Nanobody design against ribosomal protein L29

A lone tryptophan, set in a helix among aliphatic and charged side chains, marked the binding site on the target, the 50S ribosomal protein L29 from Clostridiaceae. The binder was a nanobody (VHH). Every structure and outcome below reflects a computed view of the interface, and none was measured at the bench.

Target sequence: MKLTLQHIRNLNEQQWDRLKEITLLHTRLAKEHIDIFNTPGVELRKQELKRQIVALRSERDEILATAS

Starting nanobody: QVQLVESGGGLVQAGGSLRLSCAASGYTSGIRAMGWFRQAPGKEREGVAAMNAGGSATLYADSVKGRFTISRDKGKNTVYLQMDSLKPEDTATYYCAAVYLSRSGILKEQWGQGTQVTVSS

Folding the sequences together gives this model.
């Protein structure tokens, strides 16, 4: 998804707040994924982190698509 | 009613850093959001980074996430784009844009003149 001026024009305060929360959550999950990447025995947790990161990206893209 | 002036562009080697500035003046109280866009020759203008008026929330294009940082000063009239780990594909004219609510209640957009960034290999 490309960032456009229409996204910036049309986002309301609630959408900006949710995008901020998505960014914070994504950062926390990405940091954990890096921290445990080479740790044995945590493959289920690594899988779940990837799923959650993808879900956050998808929600961001949906918010931006609605604003376009 | 809103004037935007970009500065800080230049020539830099790959891997280097630049900091762009966008000074907003005039009717700045109506600004709802600001952002940075770029356009390379023969390509469409694309969004790079944006922030809301309060500076509490930011957005980045995937191609620059982790390398570029949008920020603002305490007075909220100048926004910055810190560009780190620059690549030749970042070469473009960089434009500042603002979305503002006019005194008559209409959302309007203002663009700056642009500042050139050239990244050599």
């Amino acid at each position: 998804m490309k960032l456009t001026l229409q996204h910036i024009r049309n986002l309301n305060e609630q959408q900006w707040d949710r995008l901020k929360e998505i960014t914070l959550l994504h950062t926390r999950l990405a940091k954990e994924h890096i921290d445990i990447f080479n740790t044995p025995g945590v493959e289920l947790r690594k899988q779940e982190l990837k799923r959650q990161i993808v879900a956050l990206r998808s929600e961001r893209d949906e918010i931006l698509a609605t604003a376009s | 009613q809103v004037q935007l002036v970009e500065s800080g562009g230049g020539l830099v080697q790959a891997g280097g850093s630049l900091r762009l500035s966008c000074a907003a003046s005039g009717y700045t109280s109506g600004i709802r959001a600001m952002g940075w866009f770029r356009q390379a020759p023969g390509k469409e203008r694309e969004g790079v980074a944006a922030m809301n008026a309060g500076g509490s929330a930011t957005l980045y294009a995937d191609s620059v996430k982790g390398r570029f940082t949008i920020s603002r000063d305490k007075g909220k009239n100048t926004v910055y784009l810190q560009m780190d780990s620059l690549k030749p594909e970042d070469t473009a004219t960089y434009y500042c844009a603002a979305v503002y609510l006019s005194r008559s209640g209409i959302l309007k957009e203002q663009w700056g003149q642009g500042t050139q960034v050239t990244v050599s290999s």

Numbering is sequential along each chain and follows no antibody scheme. In the starting model, the binder's CDR2 residues N52, A57 and L59 surrounded the tryptophan, target W16. Framework residues F37 and W111, together with CDR3, covered the target's helical stretch from L5 to R9, and the backbone of binder G47 was hydrogen bonded to that of target L3. Each round made one substitution in the baseline, meaning the best design up to that point.

1. L59H, compared with the starting baseline, produced far looser predicted binding. This CDR2 leucine had nestled among the target's L3, W16, L19 and L64, whereas the histidine variant could not be placed with confidence. A polar ring was presumably a poor match for such a hydrophobic cluster.

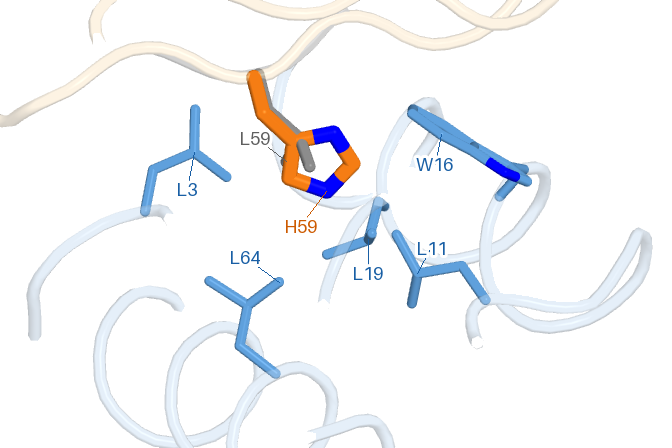
L59H laid onto the earlier design's pose, with the old side chain gray, the new one orange, and target L3, L11, W16, L19 and L64 blue. These views use one predicted model apiece and draw its polar contacts as dashes; the description keeps to bonds found in a majority of the models.

2. Swapped into the baseline, A57G did not appreciably alter predicted binding. The CDR2 alanine had rested against target W16 and K20, which glycine only grazed. Hydrogen bonds appeared from binder N52 to target E13 and from binder S56 to target D17, perhaps offsetting the lost methyl group. Alanine was retained.

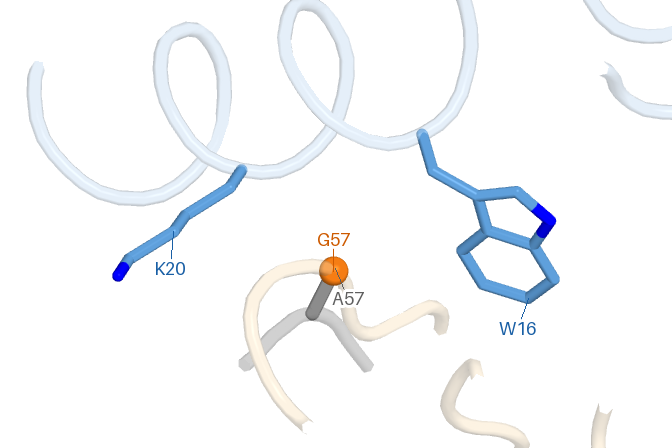
A57G beside target W16 and K20.

3. When T58I was modeled, the complex was destabilized. Both threonine and isoleucine at this CDR2 position made only marginal contact with target T23, so the local contacts did not explain the result. Farther away, binder V99 lost its contact with target I8.

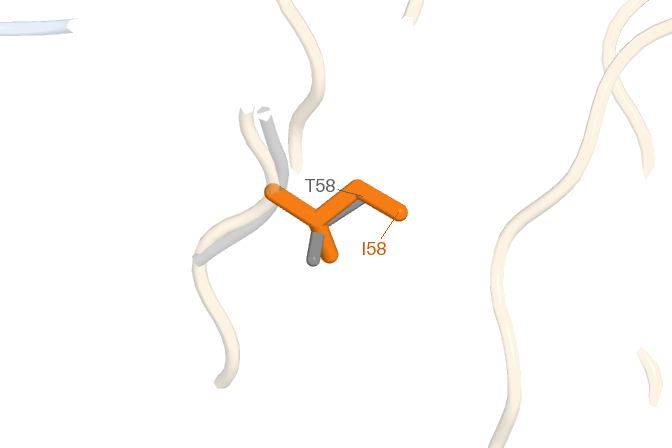
T58I, with no target residue near enough to be drawn.

4. Given A57E, the binder was expected to bind much worse. Alanine's fit against target W16 and K20 gave way to a complex with no reliable arrangement. Although glutamate can pair with lysine, the space beside the tryptophan probably could not accommodate a long, charged side chain.

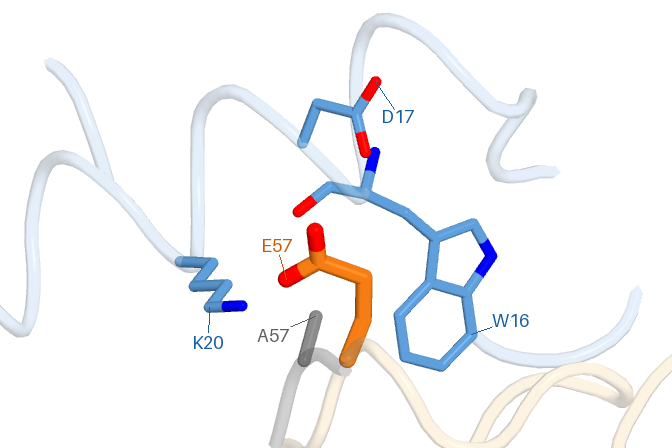
A57E with target W16, D17 and K20.

5. As for V99A, the variant was predicted to bind much like the baseline. Alanine kept the CDR3 valine's contacts with target I8 and R9. Binder A33, A50 and E109 gained packing against target I8, L3 and R9, respectively, while binder L107 lost its backbone hydrogen bond to target R9. These shifts may have canceled out, and valine stayed.

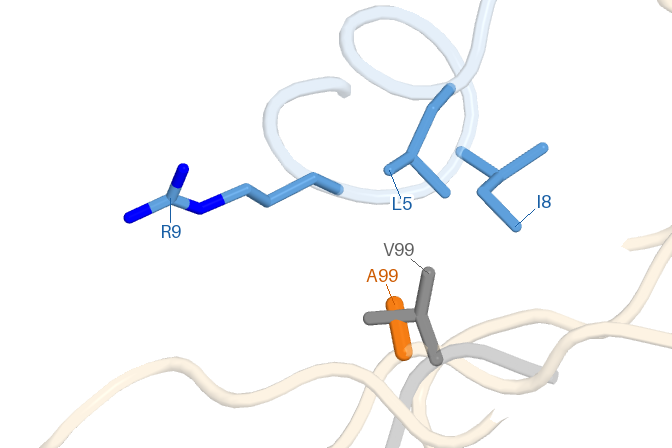
V99A near target L5, I8 and R9.

6. S56R, set against the baseline, gave roughly equivalent computed binding and was not adopted. The CDR2 serine had scarcely reached target K20. Arginine lay against that lysine but also brought positive charges together, so repulsion plausibly consumed whatever the added contact offered.

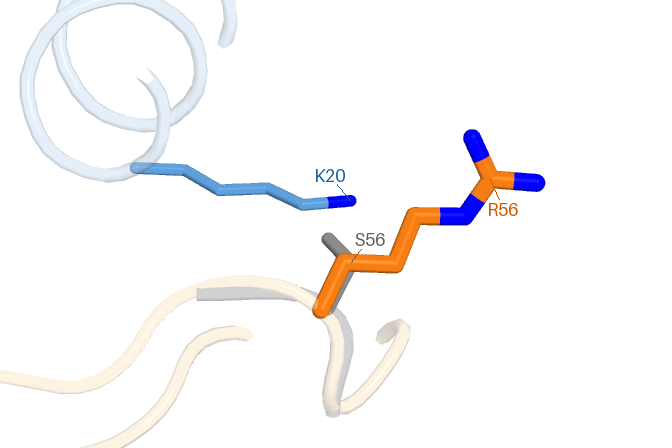
S56R next to target K20.

7. Introduced into the baseline, L59F impaired predicted binding. Leucine's seat among target L3, W16, L19 and L64 was replaced by an uncertain placement of the binder. Because phenylalanine is also nonpolar, the result suggested that size or shape mattered here as well as hydrophobicity.

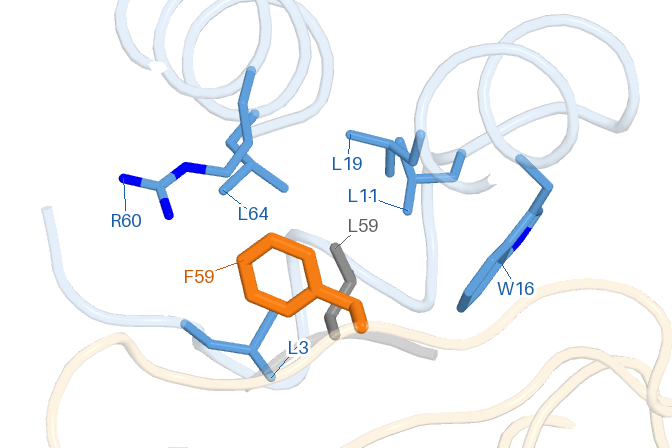
L59F among target L3, L11, W16, L19, R60 and L64.

8. When L59Y was modeled, the complex was greatly destabilized. No trustworthy structure emerged to compare with leucine's contacts at target L3, W16, L19 and L64. Tyrosine and histidine both fared worse than phenylalanine, consistent with a site that disfavored rings, especially polar ones.

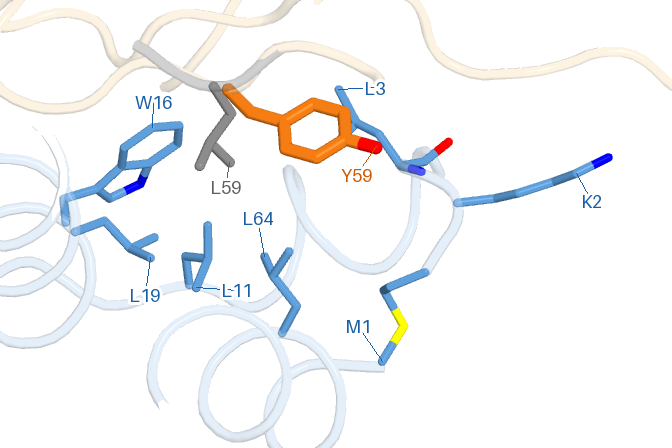
L59Y laid onto the earlier design's pose, with target residues including L3, W16, L19 and L64.

9. With A57V, the binder was predicted to bind the target worse. Alanine had fitted against target W16 and K20, but the valine variant had no well-defined position on the target. Since glycine was tolerated and glutamate was not, the simplest reading was that this position had room only for a very small residue.

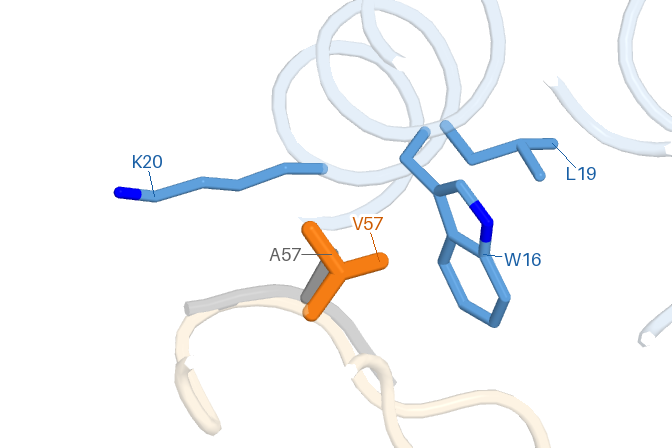
A57V with target W16, L19 and K20.

10. In the case of L107I, computed binding was about as tight as the baseline's. Isoleucine preserved both the CDR3 leucine's packing against target R9 and its backbone hydrogen bond to that residue, while binder V99 traded contact with target I8 for L5. The isomers appeared interchangeable, and leucine remained.

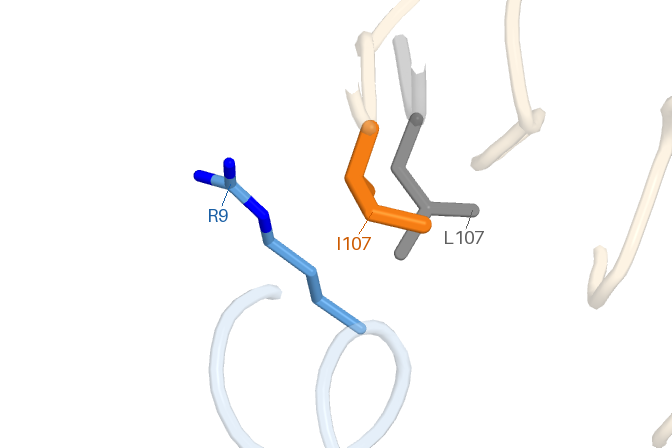
L107I beside target R9.

11. L107D likewise produced predicted binding comparable to the baseline's and was set aside. Aspartate gave up leucine's packing and backbone hydrogen bond at target R9, only brushing the arginine and forming no salt bridge. Binder V99 picked up a contact with target L5. Tolerance of so different a residue implied that this side chain contributed little.

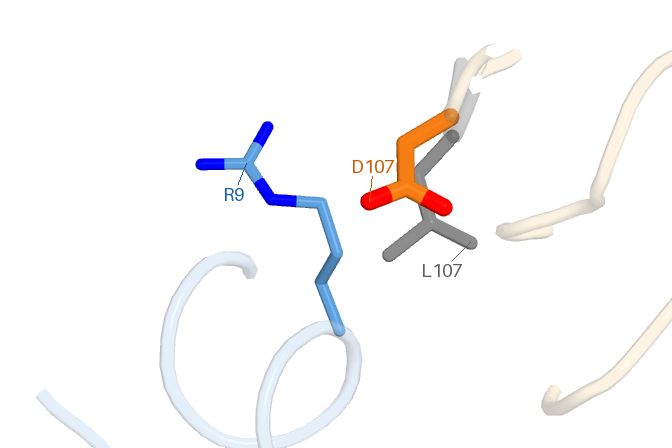
L107D beside target R9.

12. Swapped into the baseline, V99L weakened modeled binding. Leucine reached target L5 in addition to valine's partners, I8 and R9, but binder F37 lost its hold on target I8. The larger side chain may have gained its own contact at the expense of the framework's fit.

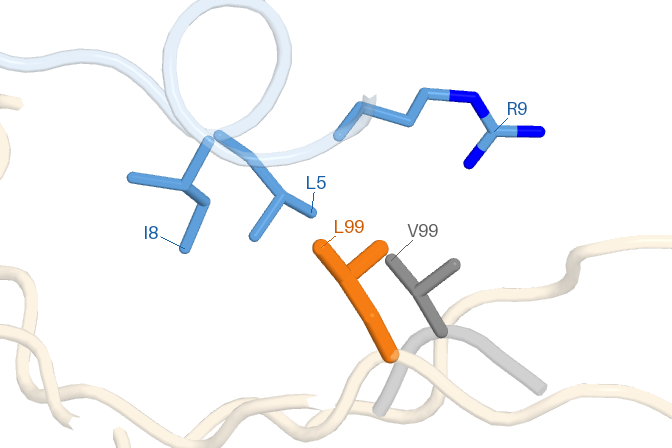
V99L near target L5, I8 and R9.

13. Modeling A50I gave a less stable complex. This CDR2 alanine had sat against target I8, and with isoleucine the binder's placement became doubtful. A bulky, branched side chain probably crowded a spot where the two proteins approached closely.

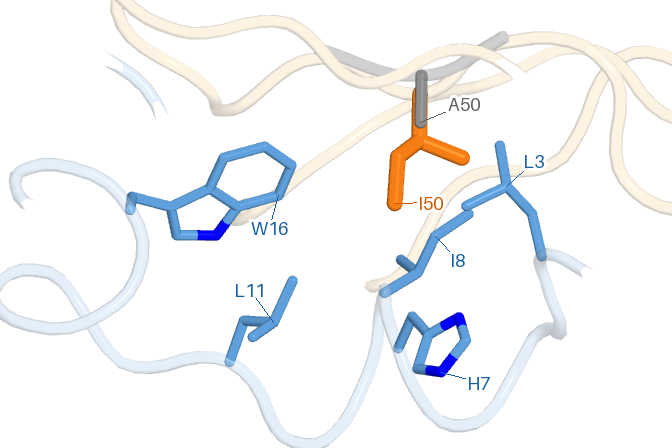
A50I with target L3, H7, I8, L11 and W16.

14. Given A33G, the binder was expected to bind better, and this variant became the baseline. The CDR1 alanine had lightly touched target I8 and W16, and glycine retained only a faint contact with I8. The gains came in CDR2: binder A50 met target L3, binder N52 hydrogen bonded to target E13, and binder S56 made a backbone hydrogen bond to target K20. Removing the methyl group may have let the neighboring loop settle onto the target.

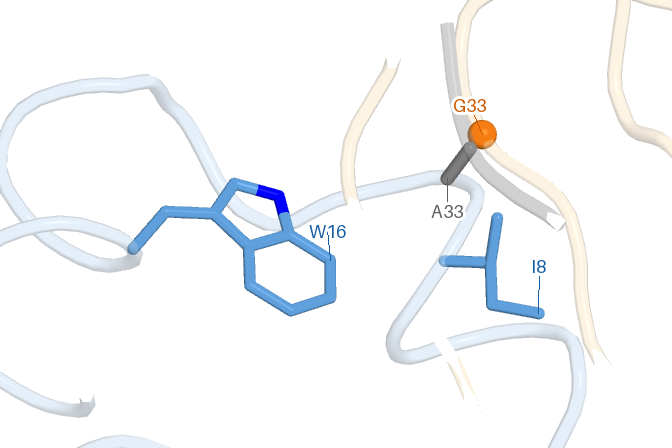
A33G near target I8 and W16.

15. As for L107I, repeated on the new baseline, predicted binding was again essentially unchanged. Leucine and isoleucine each leaned on target R9, reinforcing the impression of a permissive position. The substitution was not carried forward.

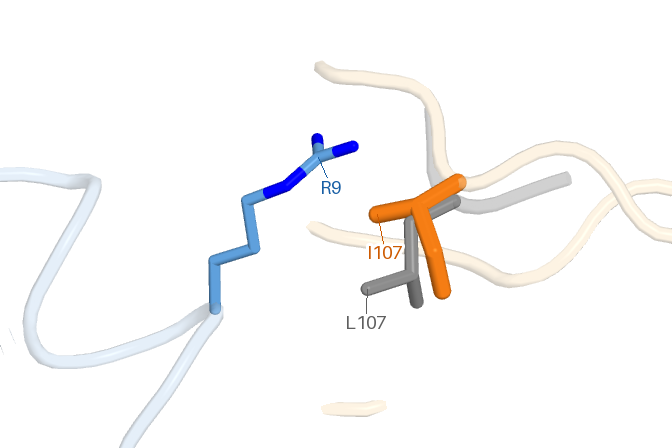
L107I with target R9.

16. T58W produced tighter predicted binding than the baseline and was kept alongside A33G. Threonine had only skimmed target W16, whereas tryptophan lay against target K20, where a broad ring could plausibly cover the lysine's aliphatic stem. Binder E44 also gained a salt bridge with target K2, and binder A57 and A97 gained contacts with target K20 and L5, respectively. Binder D62 lost a hydrogen bond to the backbone of target M1. Tryptophan's reach may explain why it helped where the shorter isoleucine had not, although the two were tried on different baselines.

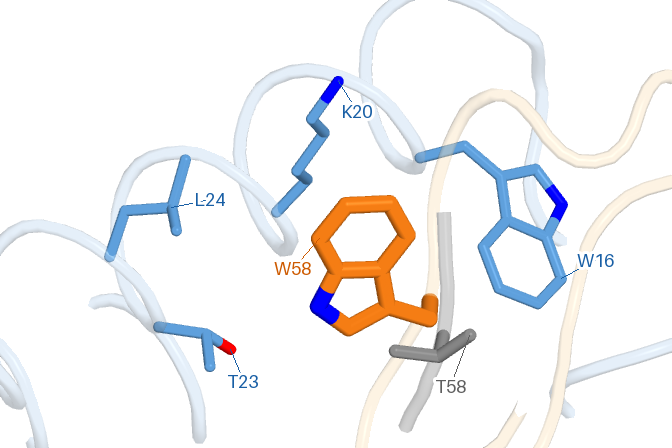
T58W with target W16, K20, T23 and L24.

17. Placed in this baseline, N52M impaired computed binding. The CDR2 asparagine had contacted target W16, and methionine extended to I8 and E13 as well. Binder R32 gained hydrogen bonds to the backbone of target I8, R9 and L11, but binder F37 parted from target I8 and binder A57 from target K20. The added contacts apparently did not repay the disturbance to existing packing, and asparagine stayed.

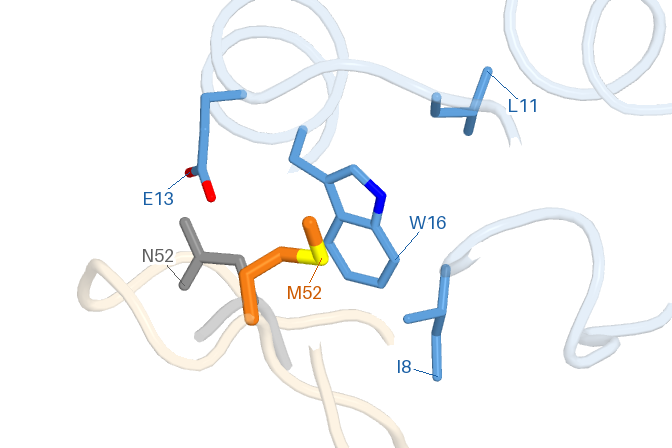
N52M among target I8, L11, E13 and W16.

18. When L59V was modeled, the complex was stabilized, and the substitution was adopted. Leucine had contacted target L3, W16 and L19 in this baseline, while valine kept only L3 and L19. That loss did not itself explain the improvement. Together with the poor showing of the rings, it hinted at a tight hydrophobic space better suited to a compact aliphatic residue.

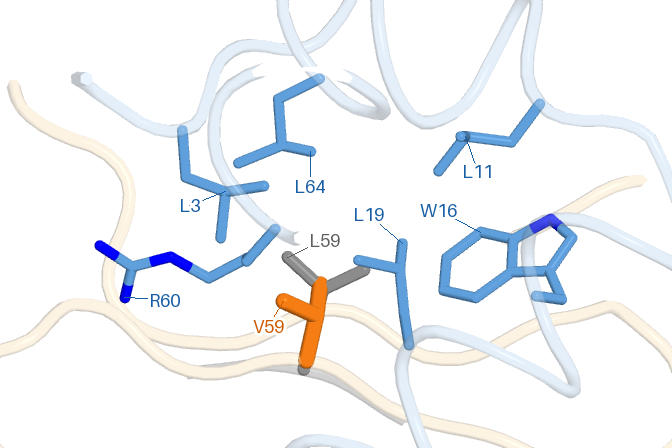
L59V among target L3, L11, W16, L19, R60 and L64.

The best design overall carried A33G, T58W and L59V. It was predicted to bind far better than the starting nanobody, with moderate confidence in the modeled interface.

Final nanobody: QVQLVESGGGLVQAGGSLRLSCAASGYTSGIRGMGWFRQAPGKEREGVAAMNAGGSAWVYADSVKGRFTISRDKGKNTVYLQMDSLKPEDTATYYCAAVYLSRSGILKEQWGQGTQVTVSS

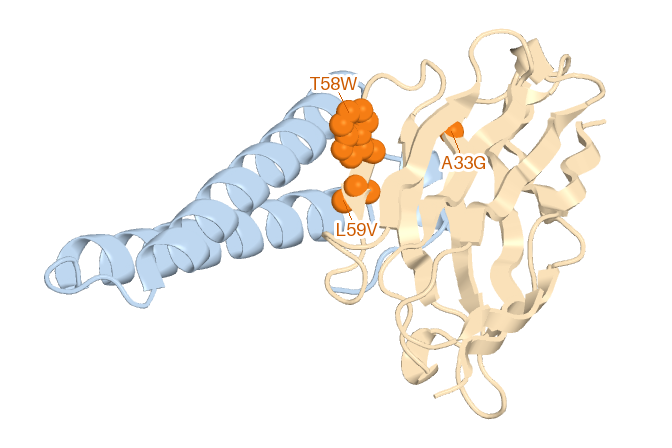
The whole final complex, with the target pale blue, the binder pale orange and the side chains that differ from the start as orange spheres.

Taken together, the predictions favored a close fit of compact side chains against the target's hydrophobic L3, I8, W16 and L19. On the binder, that meant valine at 59, alanine at 50, alanine or glycine at 57, and glycine at nearby 33. Asparagine was preferred to methionine at 52, where it touched target W16 and hydrogen bonded to E13 in the final model. Added bulk was rewarded only at binder position 58, with tryptophan alongside target K20.

Binder F37, A97, V99, E109 and W111 enclosed target L5, with valine or alanine acceptable at 99. Binder G47 kept its backbone pairing with target L3, and binder D62 formed salt bridges with target R57 and R60, although no framework position was varied to test its worth. The predictions gave no reason to add charge at binder positions 56 or 107. They argued against rings at 59, valine or glutamate at 57, isoleucine at 50 or 58, methionine at 52 and leucine at 99.